The target was FliS, a flagellar secretion chaperone from Gammaproteobacteria. Its binding site was a largely helical surface with exposed aromatic side chains among charged and polar ones, and the binder was a 120-residue nanobody (VHH). All structures were computed rather than measured, and every statement about binding is a prediction drawn from a modelled interface.

Target sequence: MNAYNQLKQYQAVNRETGIIDADPHKLIQLLIDGALERLLIAKGHIERKEIEEKNRFINKAIEIIGGLRSFLDKEQGGDVAESLFSLYEYMEFRLFEANASNSPELVEEVIKLLREVKTGWDGIREQVAQPTAVG

Starting nanobody sequence: EVQLVESGGGLVKPGGSLRLSCAASGFTISDAIMAWFRQAPGKEREFVSAILISGATAYADSVKGRFTISRDNAKNSLYLQMNSLRAEDTAVYYCAALDRSSSFRYSSYWGQGTLVTVSS

Co-folded model of the target and the binder:
Amino acid sequence: MNAYNQLKQYQAVNRETGIIDADPHKLIQLLIDGALERLLIAKGHIERKEIEEKNRFINKAIEIIGGLRSFLDKEQGGDVAESLFSLYEYMEFRLFEANASNSPELVEEVIKLLREVKTGWDGIREQVAQPTAVG
Amino acid sequence: EVQLVESGGGLVKPGGSLRLSCAASGFTISDAIMAWFRQAPGKEREFVSAILISGATAYADSVKGRFTISRDNAKNSLYLQMNSLRAEDTAVYYCAALDRSSSFRYSSYWGQGTLVTVSS
């Protein structure tokens, strides 16, 4: 229910902001995947001591996660919205720390958290796309 | 123009206390993740403490129980109360912010730092 309300909120914001993608569930999937991709690349750069490249990819991941967080409406989304907001805030903070300290362990932590969010988000897609009740 | 200006650093004996301040201008700190970092000579910069937009706080294990982060939204200022100081707390302390002013953009800001020396 509350996760479904969050999908509805993303849909409303997408429509009002003039974002081109008419499928907001897909938009959120792309954003999560985009953040994951950039963090995996950043880990490689940390291992190779490529500081400028690592900074670029971590910073872009932070922007994407911040965007995901900024679309949440805590006032109308209830406990699920508050939990996701807090989780995205935590991710942004941990990546900020990871970038400042060159810590691949903190990048890995956020990758694991984003994968959990992705799994939950993909499951909502199946419920929305294939309604089950007929009679 | 965004500025973060730290103050309150200085020389203090082990076991003593200091209170750091960070005055922010050009953005609203209640819309940002605010944090303290520190860097000792010859070492990498390390996290000290943060206060999130939600008001939740986080601390590095090395300072937990001794340091307290707080903010005063009316004064647009961030603070770090440091008690039971140890020699290993000697470092330059930086105020930092992750400010989200739009949906898909953020800005990170750093102060110039304030030196804390813990020495007999």

Residues were numbered sequentially along each chain, not by an antibody scheme, and all mutations were in the binder. At the start, binder I33, F47, A50, L52 and A58 surrounded target F93, while binder F37, A96, L98 and W110 lay against target F96. CDR2 hydrogen-bonded to target E89, and CDR3 reached along the target from N59 to F71.

The A58→Y mutant showed a large gain in predicted binding over the starting design. Alanine at this CDR2 position had contacted only target F93, whereas tyrosine lay against both Y90 and F93. The larger ring probably buried more of this aromatic patch than a methyl group could. The mutant became the current lead.

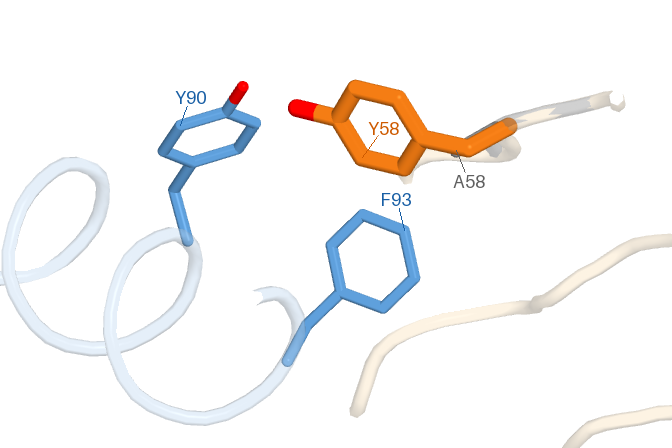
A58→Y beside target Y90 and F93, with the old side chain in gray, the new one in orange and target residues in blue. The close-ups each come from a single predicted structure, whose polar contacts are dashed; only those that persist from model to model count as bonds in the text.

Introducing A35→K + L98→F + R100→T + F104→R produced a steep decline in predicted binding. In the lead, CDR1 residue A35 grazed target F96. In CDR3, L98 rested on target F96, R100 hydrogen-bonded to the backbone of target G66, and F104 covered target G67 and F71. The mutant could not be placed reliably, so its contacts were unknown. Bringing two charges toward nonpolar surfaces may have been costly, but no single mutation could be blamed, and none was kept.

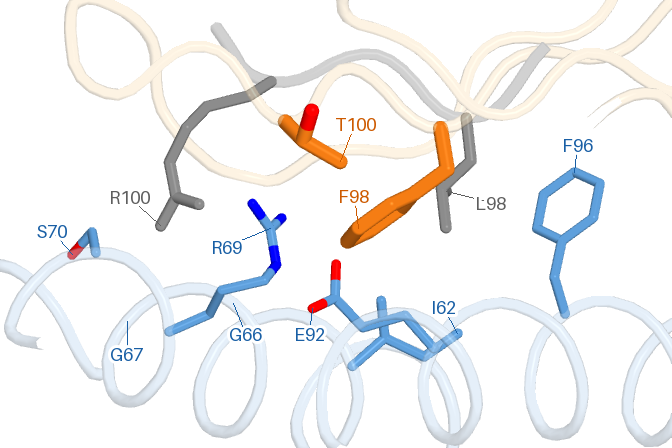
R100→T and L98→F with target I62, G66, G67, R69, S70, E92 and F96.

With Y106→W, the complex was predicted to be much looser than with the current lead. In the lead, this CDR3 tyrosine touched target I62, G66 and E92 and hydrogen-bonded to R69 and E92. Tryptophan contacted only target I62 and E63 and made neither bond, and binder F104 lost its contact with target G67. The bulkier ring apparently fitted poorly and disturbed the neighbouring loop, so tyrosine stayed.

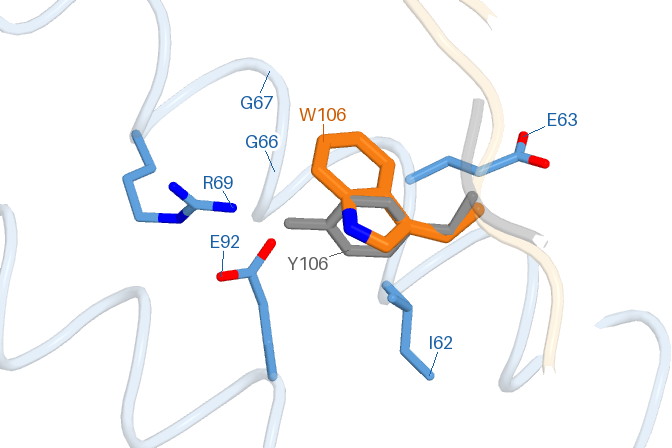
Y106→W with target I62, E63, G66, G67, R69 and E92.

D99→H appeared to help predicted binding. Neither aspartate nor histidine at this CDR3 position made a persistent contact with the target, so the contacts did not explain the gain. An effect on loop shape, or the removal of a negative charge from a binder facing a glutamate-rich site, remained conjecture. The mutation joined A58→Y in the current lead.

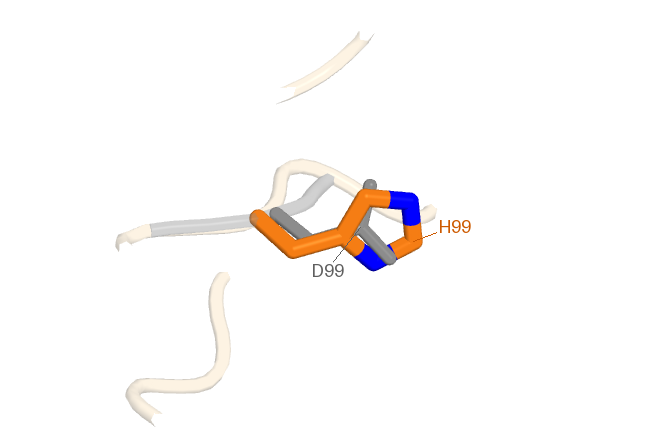
D99→H, with no target residue near enough to be drawn.

For I53→Y + Y58→I + R105→K + S108→W, the computed result was a loss of binding relative to the current lead. In CDR2, Y53 kept the backbone hydrogen bond to target E89, added packing against R69, E89 and E92, and hydrogen-bonded to E92. Binder I58 still touched target Y90 and F93, and binder K105, like the arginine, only grazed target E63. In CDR3, W108 replaced a marginal contact with target F96 by packing against I62, F96 and N99 and hydrogen-bonding to N59. Binder I33 also reached target F96. These added contacts did not account for the loss, which may have reflected crowding or removal of the ring at position 58. The set was discarded.

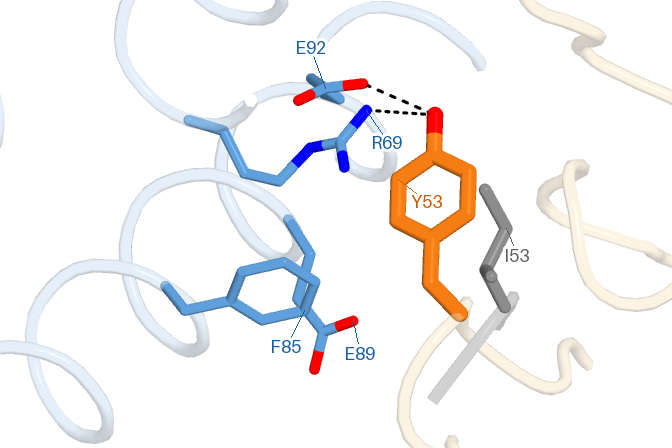
I53→Y with target R69, F85, E89 and E92.

Introducing A97→Y brought a large drop in predicted binding. Both alanine and tyrosine at this position near the base of CDR3 only brushed target F96, so direct contacts offered no explanation. A large side chain may have disrupted the nanobody's own packing between A96 and L98, which both rested on target F96. Alanine was retained.

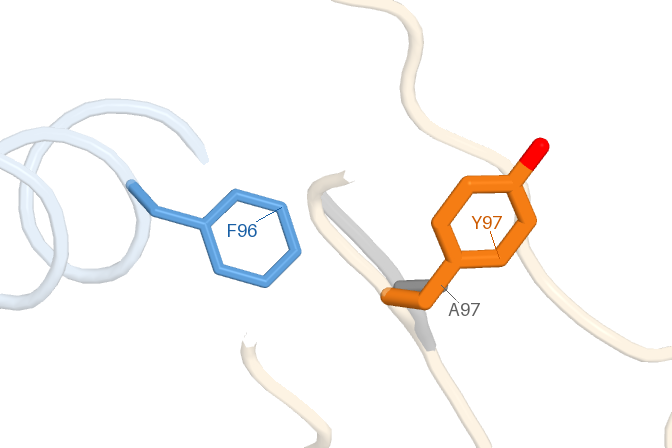
A97→Y beside target F96.

The complex bearing S54→A + Y58→W + A96→T + L98→I was expected to be far looser than that of the current lead. In the lead, binder S54 hydrogen-bonded to target E89, Y58 covered target Y90 and F93, and A96 and L98 met target F96, with L98 also reaching target I62. No dependable arrangement emerged for the mutant. Two β-branched residues may have fitted badly around target F96, although the four effects could not be separated. The lead was unchanged.

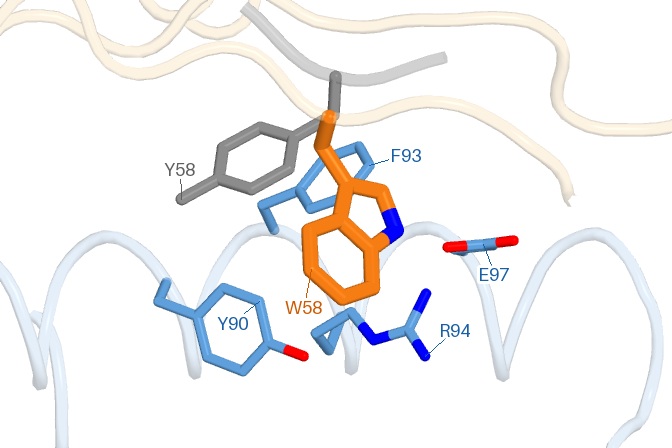
Y58→W with target Y90, F93, R94 and E97.

S54→R + Y58→V + A96→Y + L98→M appeared to hurt predicted binding severely. These mutations altered the same contacts with target E89, Y90, F93, F96 and I62, and again the binding geometry was too uncertain to interpret. Tyrosine at position 96 might have crowded target F96, and valine at 58 offered less surface to the aromatic patch, but neither was tested alone. This set was also dropped.

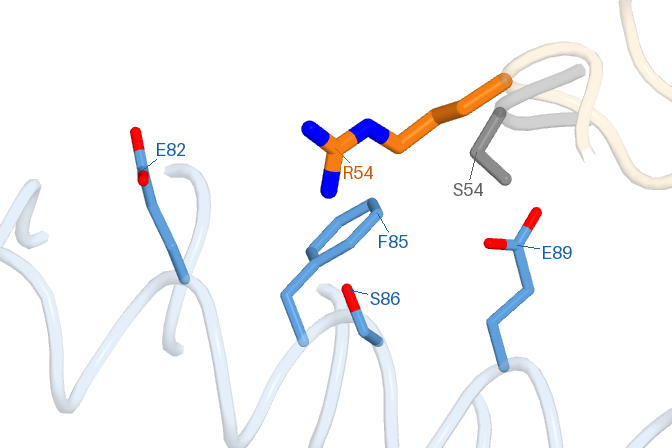
S54→R, with the mutant laid onto the earlier design's pose, beside target E82, F85, S86 and E89.

The I53→A + R100→Q + S103→T + Y106→S mutant registered a gain in predicted binding over the current lead. Binder A53 preserved the backbone hydrogen bond to target E89. Binder R100 had bonded to target S70 but placed its positive charge near target R69. The neutral glutamine hydrogen-bonded to both residues and to the backbone of target G66, against which it also packed. Binder T103 kept the backbone-to-backbone bond with target G67 and added contact with F71.

Binder S106 gave up the tyrosine's packing and its bonds to target R69 and E92, making a backbone hydrogen bond to target E63 instead, while binder S108 settled against target F96. Relief of charge repulsion was a plausible contributor, though no mutation was isolated. All four were carried into the current lead.

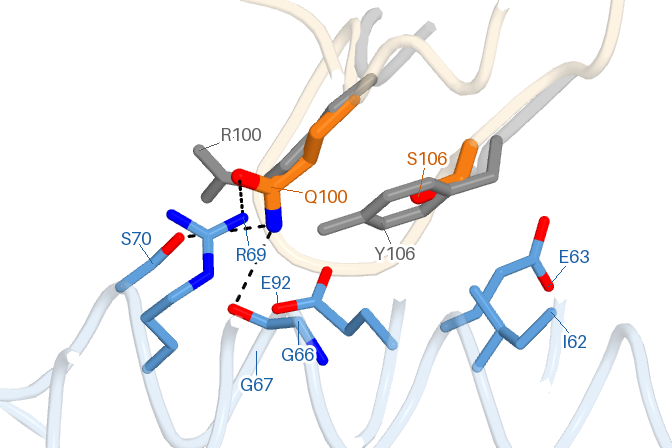
Y106→S and R100→Q with target I62, E63, G66, G67, R69, S70 and E92.

Introducing S106→L led to a decline in predicted binding. Leucine kept the backbone bond to target E63 and added packing against N59, I62 and E63. However, binder L98 lost contact with target E92, and binder Q100 lost both its packing and its hydrogen bond at target G66. As with tryptophan earlier, extra bulk here seemed to unsettle other CDR3 contacts. Serine was kept.

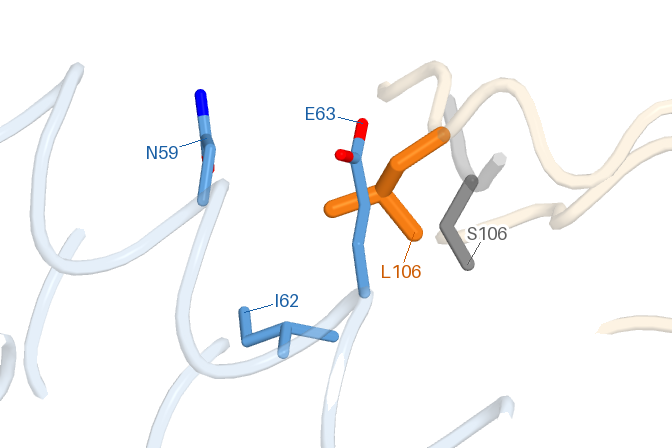
S106→L with target N59, I62 and E63.

With S54→R alone, the modelled complex was about as tight as that of the current lead. Serine's two hydrogen bonds to target E89 gave way to a salt bridge with target E82, packing against F85 and a hydrogen bond to S86. The new interactions probably just offset the old ones, which also suggested that this mutation had not by itself caused the earlier combined loss. It was not adopted.

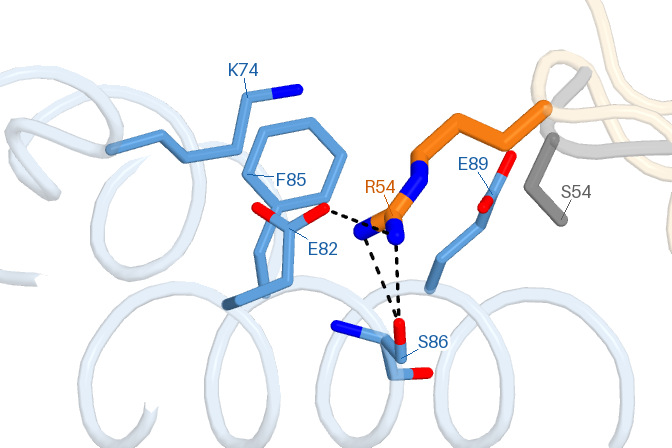
S54→R with target K74, E82, F85, S86 and E89.

T103→R appeared neutral for predicted binding. Arginine remained against target F71 and reached target E16 to form a salt bridge, but the backbone bond to target G67 disappeared, as did the packing of binder Q100 against target G66. An exposed salt bridge competes with water and may have been worth no more than the contacts it replaced. Threonine stayed.

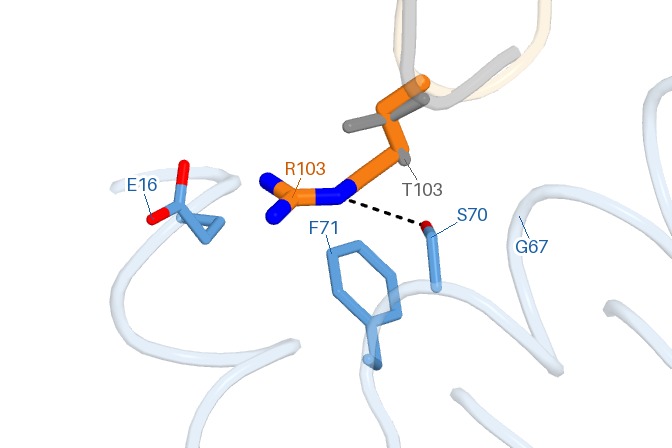
T103→R with target E16, G67, S70 and F71.

For A53→V, computed binding was on a par with the current lead. Both residues made the same backbone hydrogen bond to target E89. Because that bond did not involve the binder's side chain, valine's extra carbons apparently had little to contribute, and the lead kept alanine.

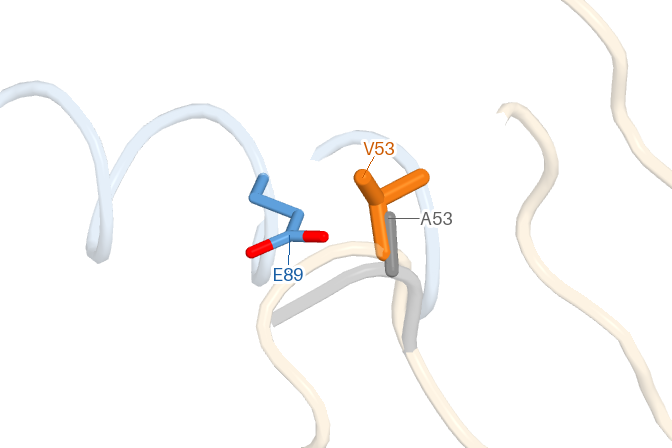
A53→V beside target E89.

Introducing S54→Y caused no appreciable shift in predicted binding. Tyrosine lost both hydrogen bonds to target E89 and only skimmed K74 and E89, while binder I33 gained contact with target E89. Together with the arginine result, this suggested that the serine's bonds were replaceable. The mutation was not carried forward.

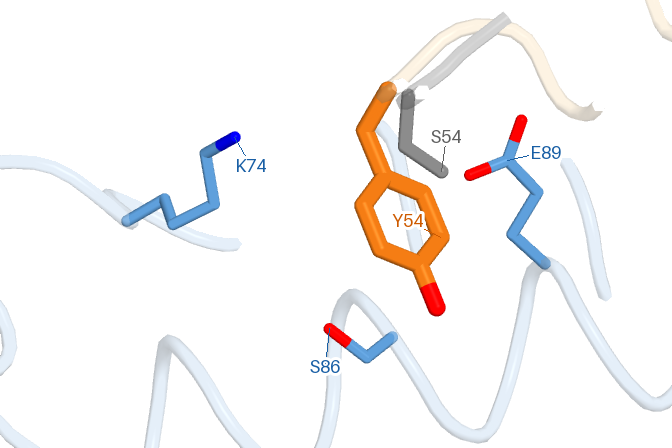
S54→Y with target K74, S86 and E89.

The complex carrying R105→K was predicted to be essentially as tight as the current lead's. Both side chains at this CDR3 position made only glancing contact with target E63. The exchange preserved the positive charge at what seemed a peripheral position, and arginine remained.

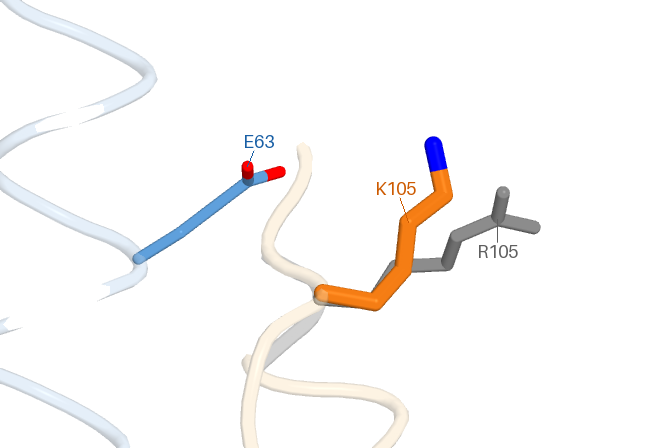
R105→K beside target E63.

R105→Y seemed to leave modelled binding unchanged. Tyrosine, like arginine, scarcely reached target E63. Since this mutation removed the charge without evident cost, attraction to that glutamate probably contributed little. The current lead stood.

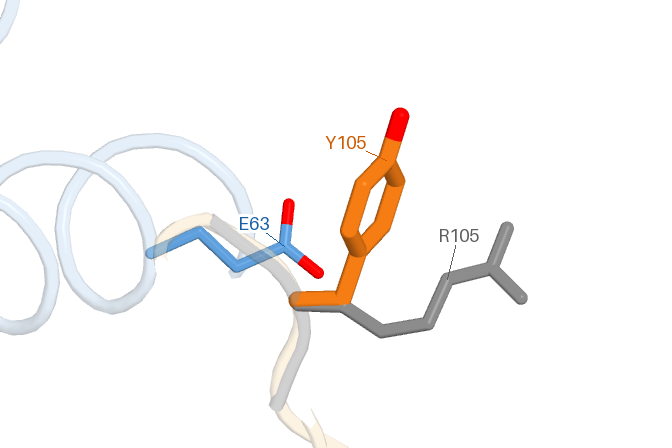
R105→Y beside target E63.

The A97→L mutant showed a large loss of predicted binding relative to the current lead. Alanine had made only slight contact with target F96, yet the leucine mutant could not be positioned with confidence. Both an aromatic and an aliphatic replacement had now been costly, suggesting a size limit at the base of CDR3 that target contacts did not reveal. Alanine was again retained.

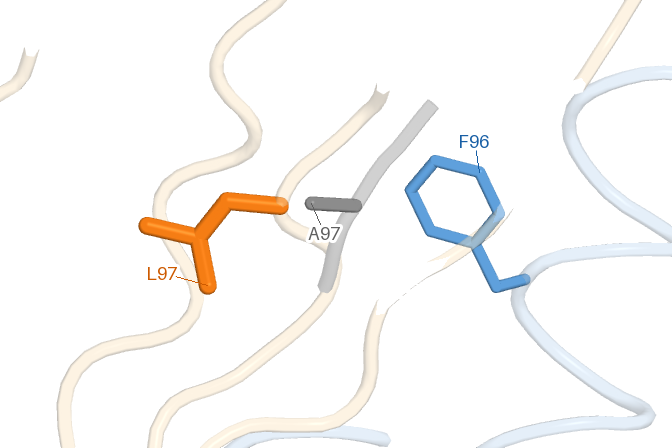
A97→L beside target F96.

Introducing T103→V left predicted binding about where it was. Valine, similar in shape to threonine, preserved the backbone bond to target G67 and the packing against F71. The threonine hydroxyl therefore appeared dispensable, but the mutant did not displace the current lead.

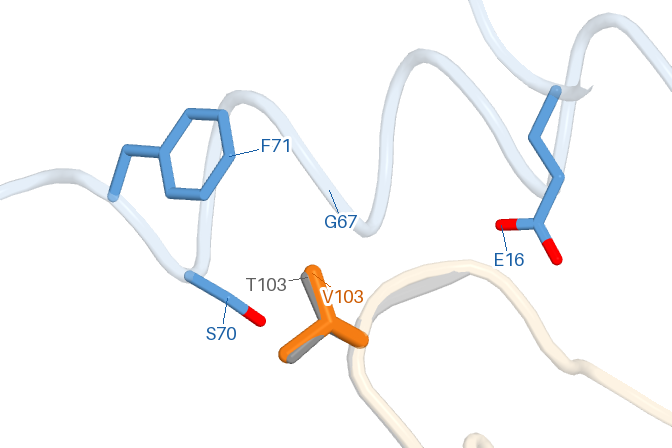
T103→V with target E16, G67, S70 and F71.

The best design overall carried I53→A + A58→Y + D99→H + R100→Q + S103→T + Y106→S. Its interface was modelled with confidence, and it was predicted to bind far better than the starting nanobody.

Final nanobody sequence: EVQLVESGGGLVKPGGSLRLSCAASGFTISDAIMAWFRQAPGKEREFVSAILASGATYYADSVKGRFTISRDNAKNSLYLQMNSLRAEDTAVYYCAALHQSSTFRSSSYWGQGTLVTVSS

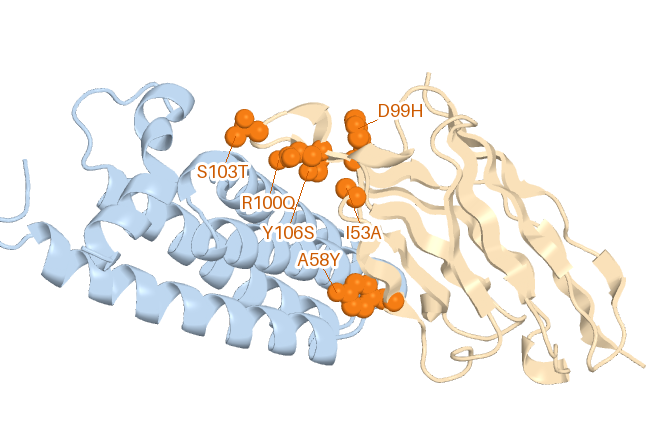
The whole final complex, with the target in pale blue, the binder in pale orange and side chains that differ from the start as orange spheres.

Taken together, the predictions favored a binder that covered the aromatic residues of FliS with closely fitting, largely nonpolar side chains. Binder I33, F47, A50, L52 and Y58 enclosed target F93, and tyrosine at 58, the clearest single gain, extended that cover to target Y90. Binder A96, L98, S108 and W110 surrounded target F96, framework F37 met target E97 and A100, and binder F104 lay against target L31, I64, G67 and F71.

Around that core, the favored design placed a neutral hydrogen-bonding residue at binder position 100, beside target R69 and S70, and a small residue at 106, although these arrived together. Histidine was favored over aspartate at 99 for reasons the contacts left open. Binder positions 53 and 103 supplied backbone hydrogen bonds and, like 54 and 105, tolerated the single substitutions tried. The predictions argued against enlarging alanine 97, adding bulk at 106, or changing several of the residues around target F93 and F96 at once. Added contacts alone did not ensure tighter predicted binding, particularly when existing ones were lost in exchange.